Design review of a nanobody against a Prevotella sortase

The nanobody covers a surface of Prevotella sortase made up of one face of a helix, the loop and strand that follow it, the strand that ends the chain, and the edge of a loop near the N-terminus. Hydrophobic side chains and accessible backbone lie here among charged residues. All structures and binding effects described below are predictions, and none has been measured.

Target sequence, possibly one domain of the protein: MTLYHSSRVVVDKPDILHSRESLDFGKGFYLTRLRSQADKYAERFIRLYNSAVLNIYHFDENLEGFTSHVFEKYDGDWIDYIVACRRLQGHTLYDIIEGGIADDKVYNTVDLYMQGIYTKEQALDMLIYKKPNNQICITSQELLDRNLHYVKSIIL

Starting nanobody: QVQLQESGGGLVQPGGSLRLSCAASGRTLSEYSASWFRQAPGKEREFVAVAAKEDGYVFYADSVQGRFTVSRDDAKNTVYLQMNSLKPEDTAVYYCAILEMLSPETAIRYWGQGTQVTVSS

Backbone model:
């Protein structure tokens, strides 16, 4: 399948040690299935940094030998995982994770929950109508090297 | 060195249309991603649209999506911005730009002089 990564630079050899850090699923290389989502991130990079690069990859979906998890929606299991990652607390480790990330209004809702302003139920109620802004986070360098193949970059 | 010259700006009524052109010299425009930015009085310069050199990729700022169309004519070394359904909020100086990658980690954007677009009744 085709995956996208918006960044400030060409990323022809993804490296989890030098990838942009996200707090949602912890340290890893973040990609999206959706060109439209990658375009929105690229627009943000242009606005903030005056340039952007849309990196395009082919991903081999054979995950034999790797652990994976998919969060289908913004639910209790998802929010517990996100909070554990943001607080650098113990959580189940997966080589690849797919699920909604906390961006825009979702970020604010999770932040208010972590501050104790919202209860867990209130935070989840605020998210029940949101379409997940899903990303794929690859946390294993071995999985990156084996399954993610650089195709090209679009310079913006 | 590269020179970018915008044209086609002017005064137009709300709901009207304009077509901006950006002619390049000193460089072959088809080798670069070409983009449009705008700057309203008292605001920072903002992204409008890009026509990437790769695969005909285009995308737009949310504020202009569905109203503006970017295109390129490599034979004329020119990039265009068709602006439809213009609003007073579109009033700005419009700049053409190209992006040059100097290394995998370093890019520089070259700018035109700008053309004024004013949307007023």
């Amino acid at each position: 399948m085709t995956l996208y990564h918006s960044s400030r630079v060409v990323v022809d050899k993804p490296d989890i040690l030098h990838s942009r850090e996200s707090l949602d699923f912890g340290k890893g290389f973040y990609l999206t299935r959706l060109r439209s989502q990658a375009d929105k991130y690229a627009e943000r990079f242009i606005r903030l940094y005056n340039s952007a690069v849309l990196n395009i990859y082919h991903f081999d979906e054979n995950l034999e030998g790797f652990t994976s998890h998919v969060f289908e929606k913004y639910d209790g299991d998802w929010i517990d995982y996100i909070v554990a990652c943001r607080r650098l607390q113990g959580h189940t480790l997966y080589d690849i994770i797919e699920g909604g990330i906390a961006d825009d209004k979702v970020y604010n809702t999770v932040d208010l929950y972590m501050q104790g302003i919202y209860t867990k139920e209130q935070a989840l109620d605020m998210l029940i109508y949101k379409k997940p802004n899903n990303q794929i986070c690859i946390t294993s360098q071995e999985l990156l090297d084996r399954n993610l193949h650089y195709v090209k970059s679009i310079i913006l | 060195q590269v020179q970018l010259q915008e044209s086609g700006g002017g005064l137009v009524q709300p709901g009207g249309s304009l077509r901006l052109s950006c002619a390049a010299s000193g460089r072959t425009l088809s080798e670069y991603s070409a983009s449009w930015f705008r700057q309203a009085p008292g605001k920072e310069r903002e992204f409008v649209a890009v026509a990437a050199k790769e695969d005909g990729y285009v995308f737009y700022a949310d504020s202009v999506q569905g109203r503006f169309t970017v295109s390129r004519d490599d034979a004329k070394n020119t990039v265009y911005l068709q602006m439809n359904s213009l609003k007073p909020e579109d009033t700005a100086v419009y700049y053409c730009a190209i992006l040059e990658m100097l290394s995998p980690e370093t890019a520089i954007r070259y700018w035109g002089q700008g053309t004024q677009v004013t949307v007023s009744s």

Residues are numbered sequentially along each chain, without an antibody numbering scheme. In the starting model, the nanobody's CDR1 and CDR2 meet the target's last strand, Lys152 to Leu156. CDR2 and the framework cover the target helix from Arg35 to Ile46, while CDR3 reaches the target's Val9, Asn50, Ser51 and chain end. Each variant is built on the best design so far and compared with it.

Variant 1. The CDR1 mutation p.Ser33Gly ranks far worse. The nanobody's Ser33 hydrogen-bonds to the backbone of target Ile155, and with glycine the nanobody has no reliable placement on the target. Losing the hydroxyl and making the loop more flexible could both contribute.

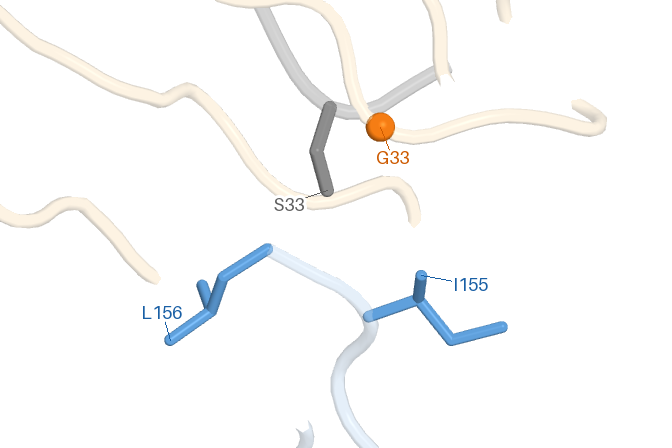
The site of p.Ser33Gly beside Ile155 and Leu156, with the old side chain in gray, the new in orange and target residues in blue. In every panel, a dashed line is a polar contact in that particular model; the text follows the consensus of the predictions, so the two can differ.

Variant 2. Combining p.Ser33Asp in CDR1 with p.Ala107Val in CDR3 ranks far worse, and the binding mode becomes uncertain. Aspartate puts a charge where serine bonded to the target backbone, while valine enlarges a residue that only grazed target Ser51. Their effects cannot be separated.

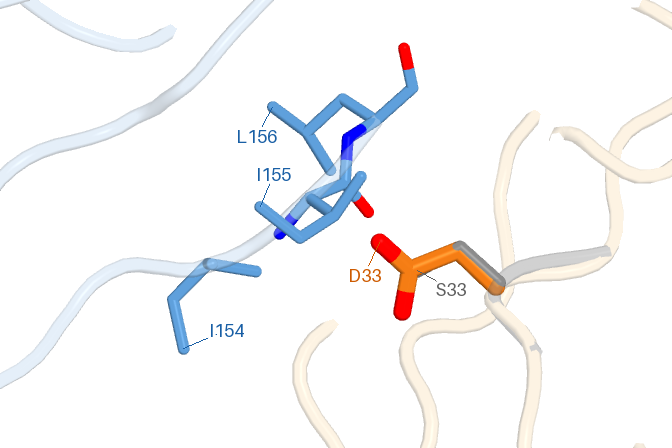
The p.Ser33Asp mutation, overlaid on the earlier pose, near target Ile154, Ile155 and Leu156.

Variant 3. With p.Ser33Asn in CDR1 and p.Tyr57Leu in CDR2, the nanobody ranks far worse. Asparagine is polar but bulkier than serine, and leucine replaces a ring that rested against target Arg35, Leu54 and Ile154. No dependable complex emerges, and either mutation could be responsible.

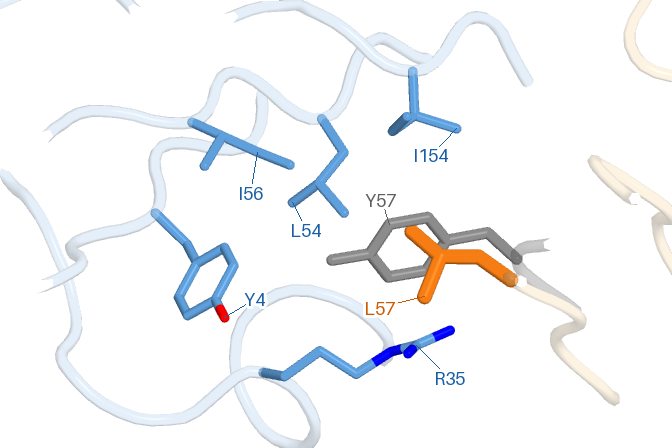
The p.Tyr57Leu mutation, overlaid on the earlier pose, among target Arg35, Leu54 and Ile154.

Variant 4. In CDR3, p.Arg109Thr ranks far worse. The nanobody's Arg109 hydrogen-bonds to the backbone of both Asn50 and Leu156 on the target. Threonine is probably too short to span these sites, and the model no longer settles on a position for the nanobody.

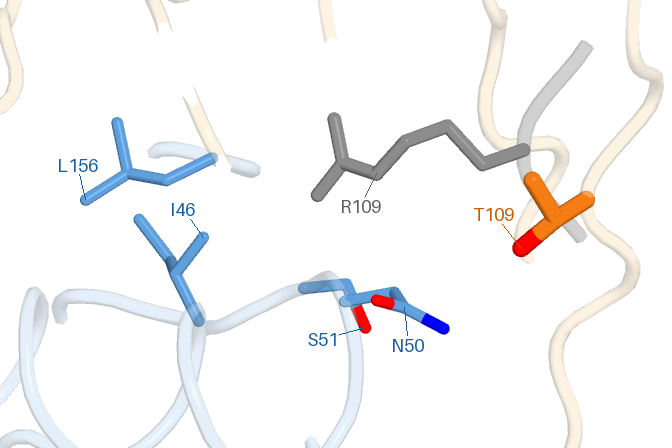
The p.Arg109Thr mutation near target Asn50, Ser51 and Leu156.

Variant 5. The pair p.Ser33Leu in CDR1 and p.Glu54Arg in CDR2 ranks far worse. Both original residues hydrogen-bond to the backbone of target Ile155, and the glutamate also lies against target Ile154. Leucine has no polar group and arginine reverses the charge, so both attachments may suffer, though the model is too uncertain to show how.

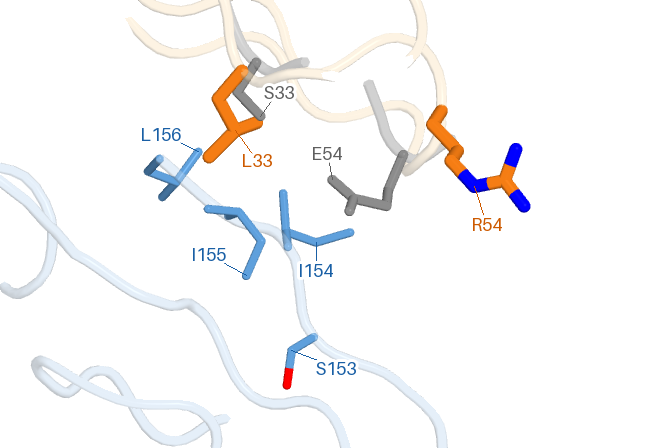
The p.Ser33Leu and p.Glu54Arg mutations, overlaid on the earlier pose, along target Ser153 to Leu156.

Variant 6. The CDR2 mutation p.Asp55Asn ranks worse. The nanobody's Asp55 forms a salt bridge with target Lys152, and the asparagine variant cannot be placed with confidence. The two side chains have nearly the same shape, which suggests that the negative charge matters.

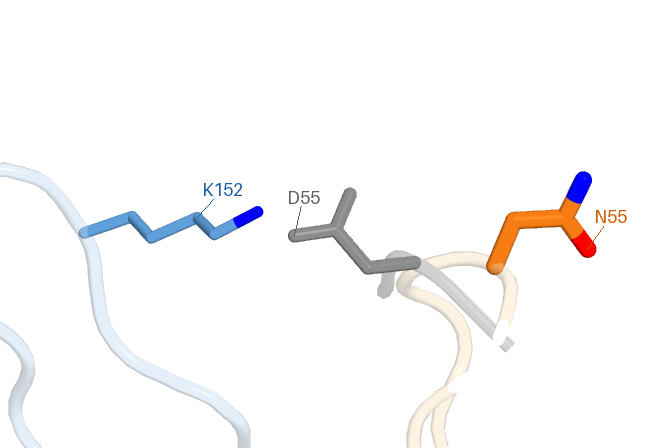
The p.Asp55Asn mutation beside target Lys152.

Variant 7. Together, p.Val50Ile and p.Phe59Ser in CDR2 rank far worse, leaving no well-defined complex. The valine sat against target Leu156, and the phenylalanine covered Asp39 and Glu43 on the target helix. Isoleucine may crowd the first site or serine may leave the second bare, but this pair cannot tell us which.

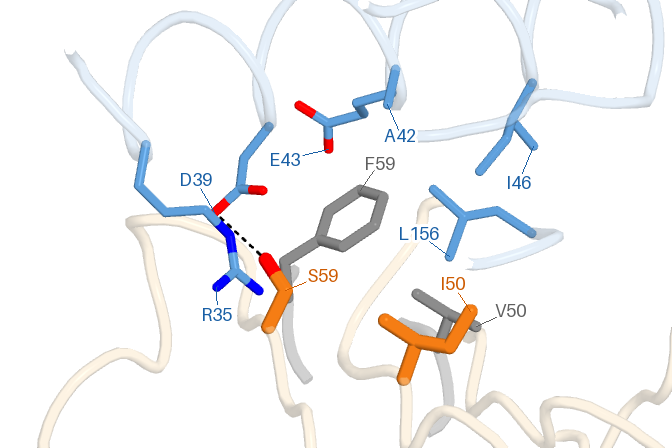
The p.Phe59Ser and p.Val50Ile mutations with target Asp39, Glu43 and Leu156.

Variant 8. On its own, p.Tyr57Leu ranks far worse, so it is enough to account for the result of variant 3. The nanobody again lacks a reliable placement. A broad ring probably covers target Leu54, Ile154 and the long side chain of Arg35 in a way that a shorter, branched leucine cannot.

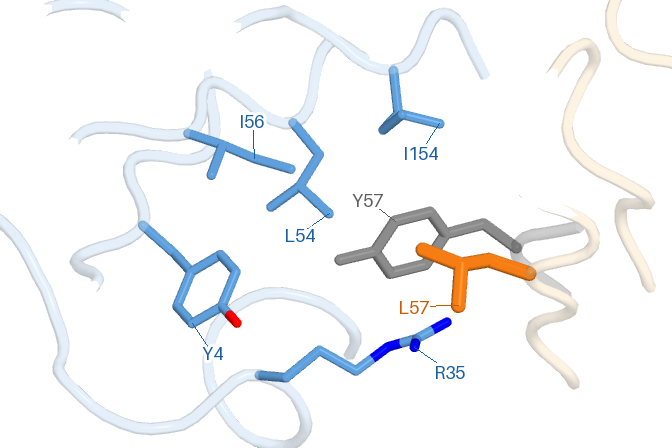
The p.Tyr57Leu mutation, overlaid on the earlier pose, beside target Arg35, Leu54 and Ile154.

Variant 9. Back in CDR3, p.Arg109His ranks far worse and gives an uncertain binding mode. Histidine can donate hydrogen bonds, but it is shorter than arginine and usually neutral. Taken with the threonine result, this suggests that reach and perhaps positive charge are needed to engage the backbone of target Asn50 and Leu156.

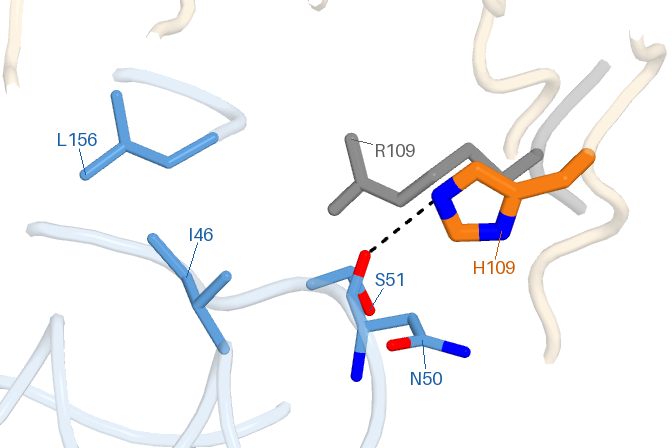
The p.Arg109His mutation near target Asn50, Ser51 and Leu156.

Variant 10. The CDR3 mutation p.Pro104Lys ranks better and becomes the best design so far. Proline made only glancing contact with target Val9 and Val10. Lysine lies against Val10, forms a backbone-to-backbone hydrogen bond with it and makes a salt bridge with target Asp12. The gain plausibly comes from both the positive charge and a backbone NH, which proline lacks.

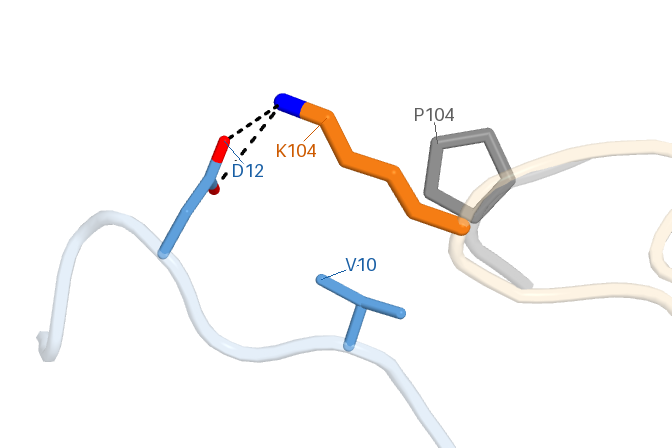
The p.Pro104Lys mutation beside target Val10 and Asp12.

Variant 11. Adding p.Thr106Pro in CDR3 ranks worse. Neither residue holds a steady contact with the target, but the nanobody's nearby Lys104 loses its hydrogen bond and packing with target Val10 and its salt bridge with target Asp12. Proline restricts the backbone and seems here to shift the loop away from those partners.

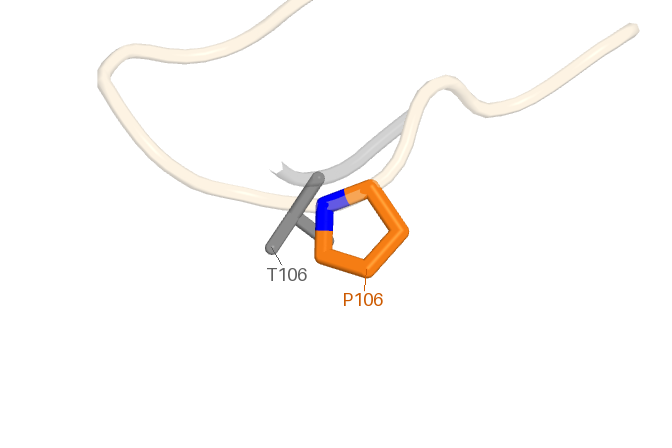
The p.Thr106Pro mutation, with no target residue close enough to draw.

Variant 12. In CDR2, p.Asp55Ser ranks worse. Aspartate touched target Lys152 and paired with its charge, whereas serine makes no lasting contact. The nanobody's Glu54 also loses its hydrogen bond to target Ile155, and its Tyr57 loses a hydrogen bond to target Asp39 and packing against target Leu54. The salt bridge may therefore help position the whole loop.

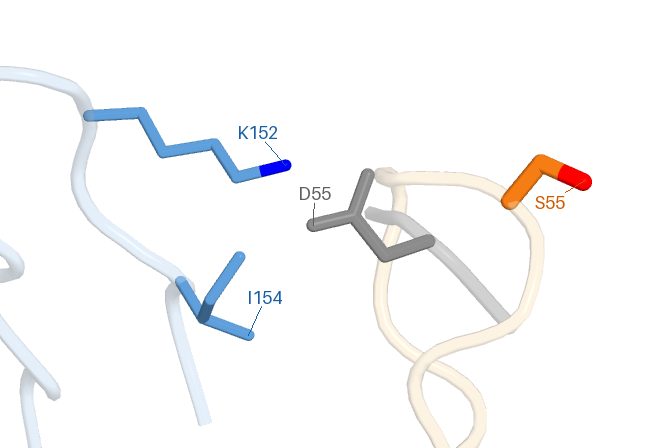
The p.Asp55Ser mutation near target Lys152 and Ile154.

Variant 13. The CDR1 mutation p.Ser33Thr ranks worse. Threonine keeps the hydrogen bond to the backbone of target Ile155 and adds packing against Ile155 and Leu156. These contacts do not explain the decline.

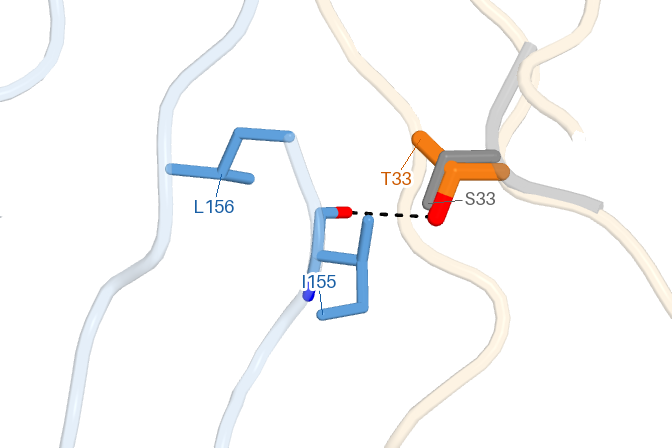
The p.Ser33Thr mutation beside target Ile155 and Leu156.

Variant 14. Pairing p.Ser33Thr with p.Phe59Leu in CDR2 ranks better, and both mutations are carried forward with Lys104. Threonine makes the same contacts as in variant 13. Leucine keeps phenylalanine's contacts with target Asp39 and Glu43 and adds Ala42, perhaps because its branched tip fits the helix face more closely. Leucine is the only difference from variant 13, so it earns the credit in this background, though it is untested with Ser33.

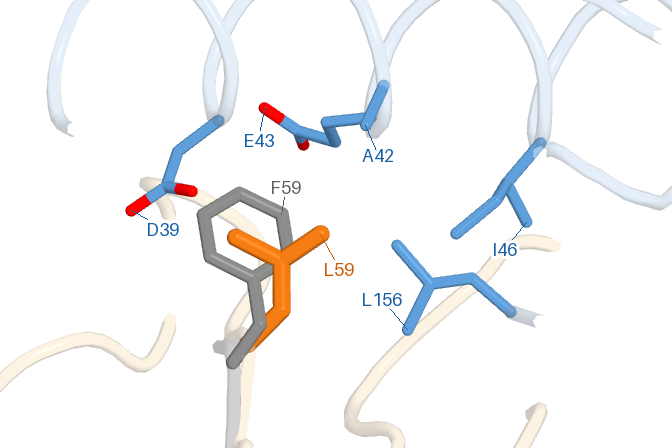
The p.Phe59Leu mutation against target Asp39, Ala42 and Glu43.

Variant 15. Tried on this updated design, p.Thr106Pro ranks worse. The position still has no steady target contact. The nanobody's Lys104 loses its hydrogen bond and packing with target Val10, and its Glu105 comes away from target Val9, again suggesting a displaced CDR3.

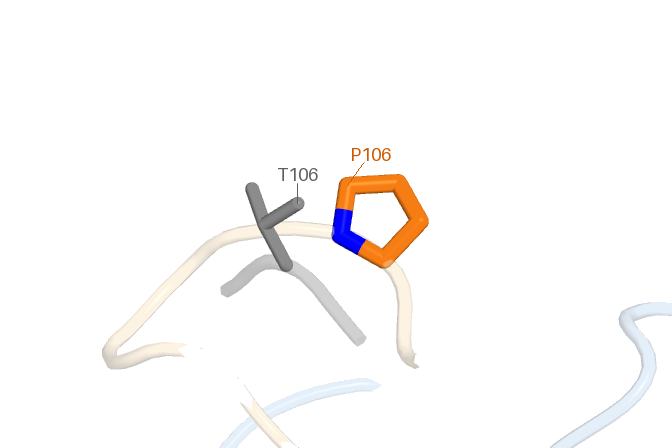
The site of p.Thr106Pro, with no target residue within drawing range.

Variant 16. The CDR1 mutation p.Tyr32Phe ranks about the same and is not kept. Neither ring consistently touches the target, which fits the small consequence of removing the hydroxyl.

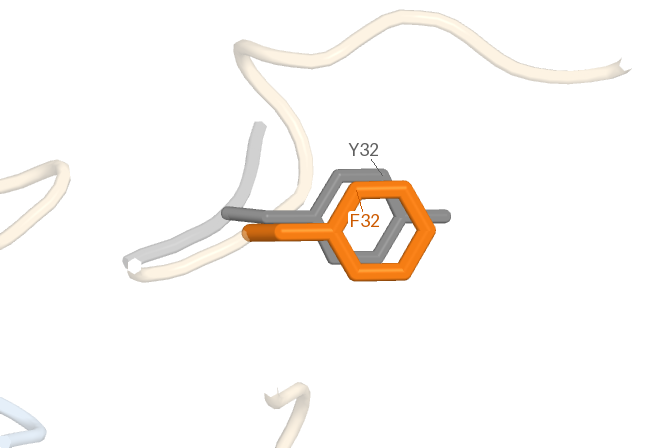
The p.Tyr32Phe mutation, with no target residue near enough to show.

Variant 17. Two CDR2 mutations, p.Glu54Leu and p.Leu59Arg, together rank far worse, with no trustworthy placement. Leucine at 54 cannot make a side-chain hydrogen bond to the backbone of target Ile155. Arginine at 59 might seem suited to target Asp39 and Glu43, but it replaces hydrophobic packing against them and Ala42. Neither mutation is tested alone.

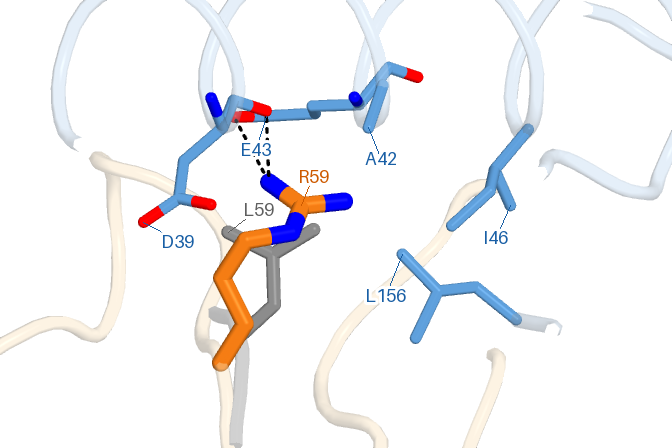
The p.Leu59Arg mutation beside target Asp39, Ala42 and Glu43.

Variant 18. The combination of p.Tyr32Phe and p.Thr106Pro ranks better, and both are kept. The nanobody's Phe32 remains without steady target contact, but Pro106 now rests against target Ser51, Val53 and Ile155, and its backbone hydrogen-bonds to Ser51. Elsewhere on the nanobody, Phe37 gains contact with target Asn50, Asp55 gains contact with target Ile154, and Asp62 gains a backbone hydrogen bond to target Glu43. Its Arg109 loses the bond to target Asn50. On the same background, phenylalanine alone is neutral and proline alone ranks worse, so the gain belongs to the pair. Phe32 may let CDR3 settle differently, but the contacts do not show how.

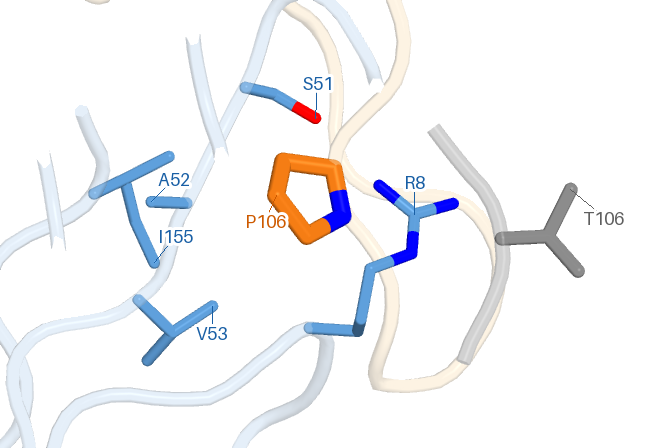
The p.Thr106Pro mutation near target Ser51, Val53 and Ile155, with the old nanobody overlaid on the new pose.

Variant 18 is the best design overall. It carries p.Tyr32Phe, p.Ser33Thr, p.Phe59Leu, p.Pro104Lys and p.Thr106Pro, ranks far better than the start and has a confidently predicted interface.

Final nanobody: QVQLQESGGGLVQPGGSLRLSCAASGRTLSEFTASWFRQAPGKEREFVAVAAKEDGYVLYADSVQGRFTVSRDDAKNTVYLQMNSLKPEDTAVYYCAILEMLSKEPAIRYWGQGTQVTVSS

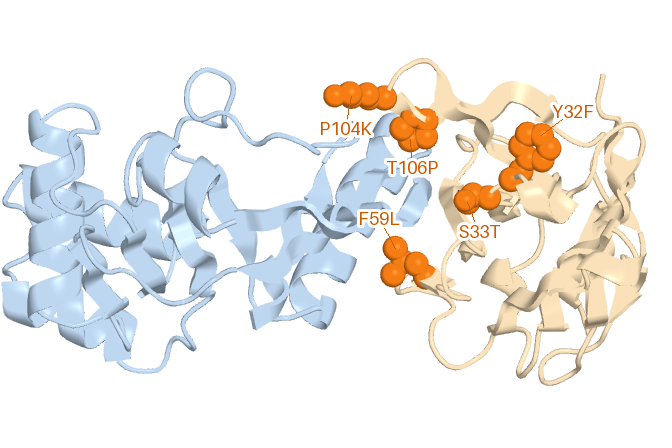
The final complex, with the target in pale blue, the nanobody in pale orange and side chains that differ from the start as orange spheres.

Along the target's last strand, the predictions favor a small hydroxyl-bearing residue at nanobody position 33 to bond with the Ile155 backbone, and aspartate at 55 to pair with Lys152. The nanobody's Glu54 also bonds to that backbone, although it is never mutated alone. Between strand and helix, they favor tyrosine at 57, which in the final model covers target Leu54, Ile154 and Leu156 and hydrogen-bonds to Arg35 and Asp39. On the helix, leucine at 59 is preferred when threonine occupies 33.

In CDR3, the predictions favor lysine at 104, with its backbone bonded to target Val10 and its charge paired with Asp12. Proline at 106 suits the patch of target Ser51, Val53 and Ile155, but helps only alongside the nanobody's Phe32. Arginine at 109 is the cautious choice: both replacements rank far worse in the starting design, although it is not among the final model's steady contacts.

The predictions argue against glycine at 33, a neutral residue at 55, leucine at 57 and shorter side chains at 109. Larger or charged residues at 33, replacements for the nanobody's Glu54 or Val50, and serine or arginine at 59 fare poorly only in pairs, so they are suspect without being individually ruled out.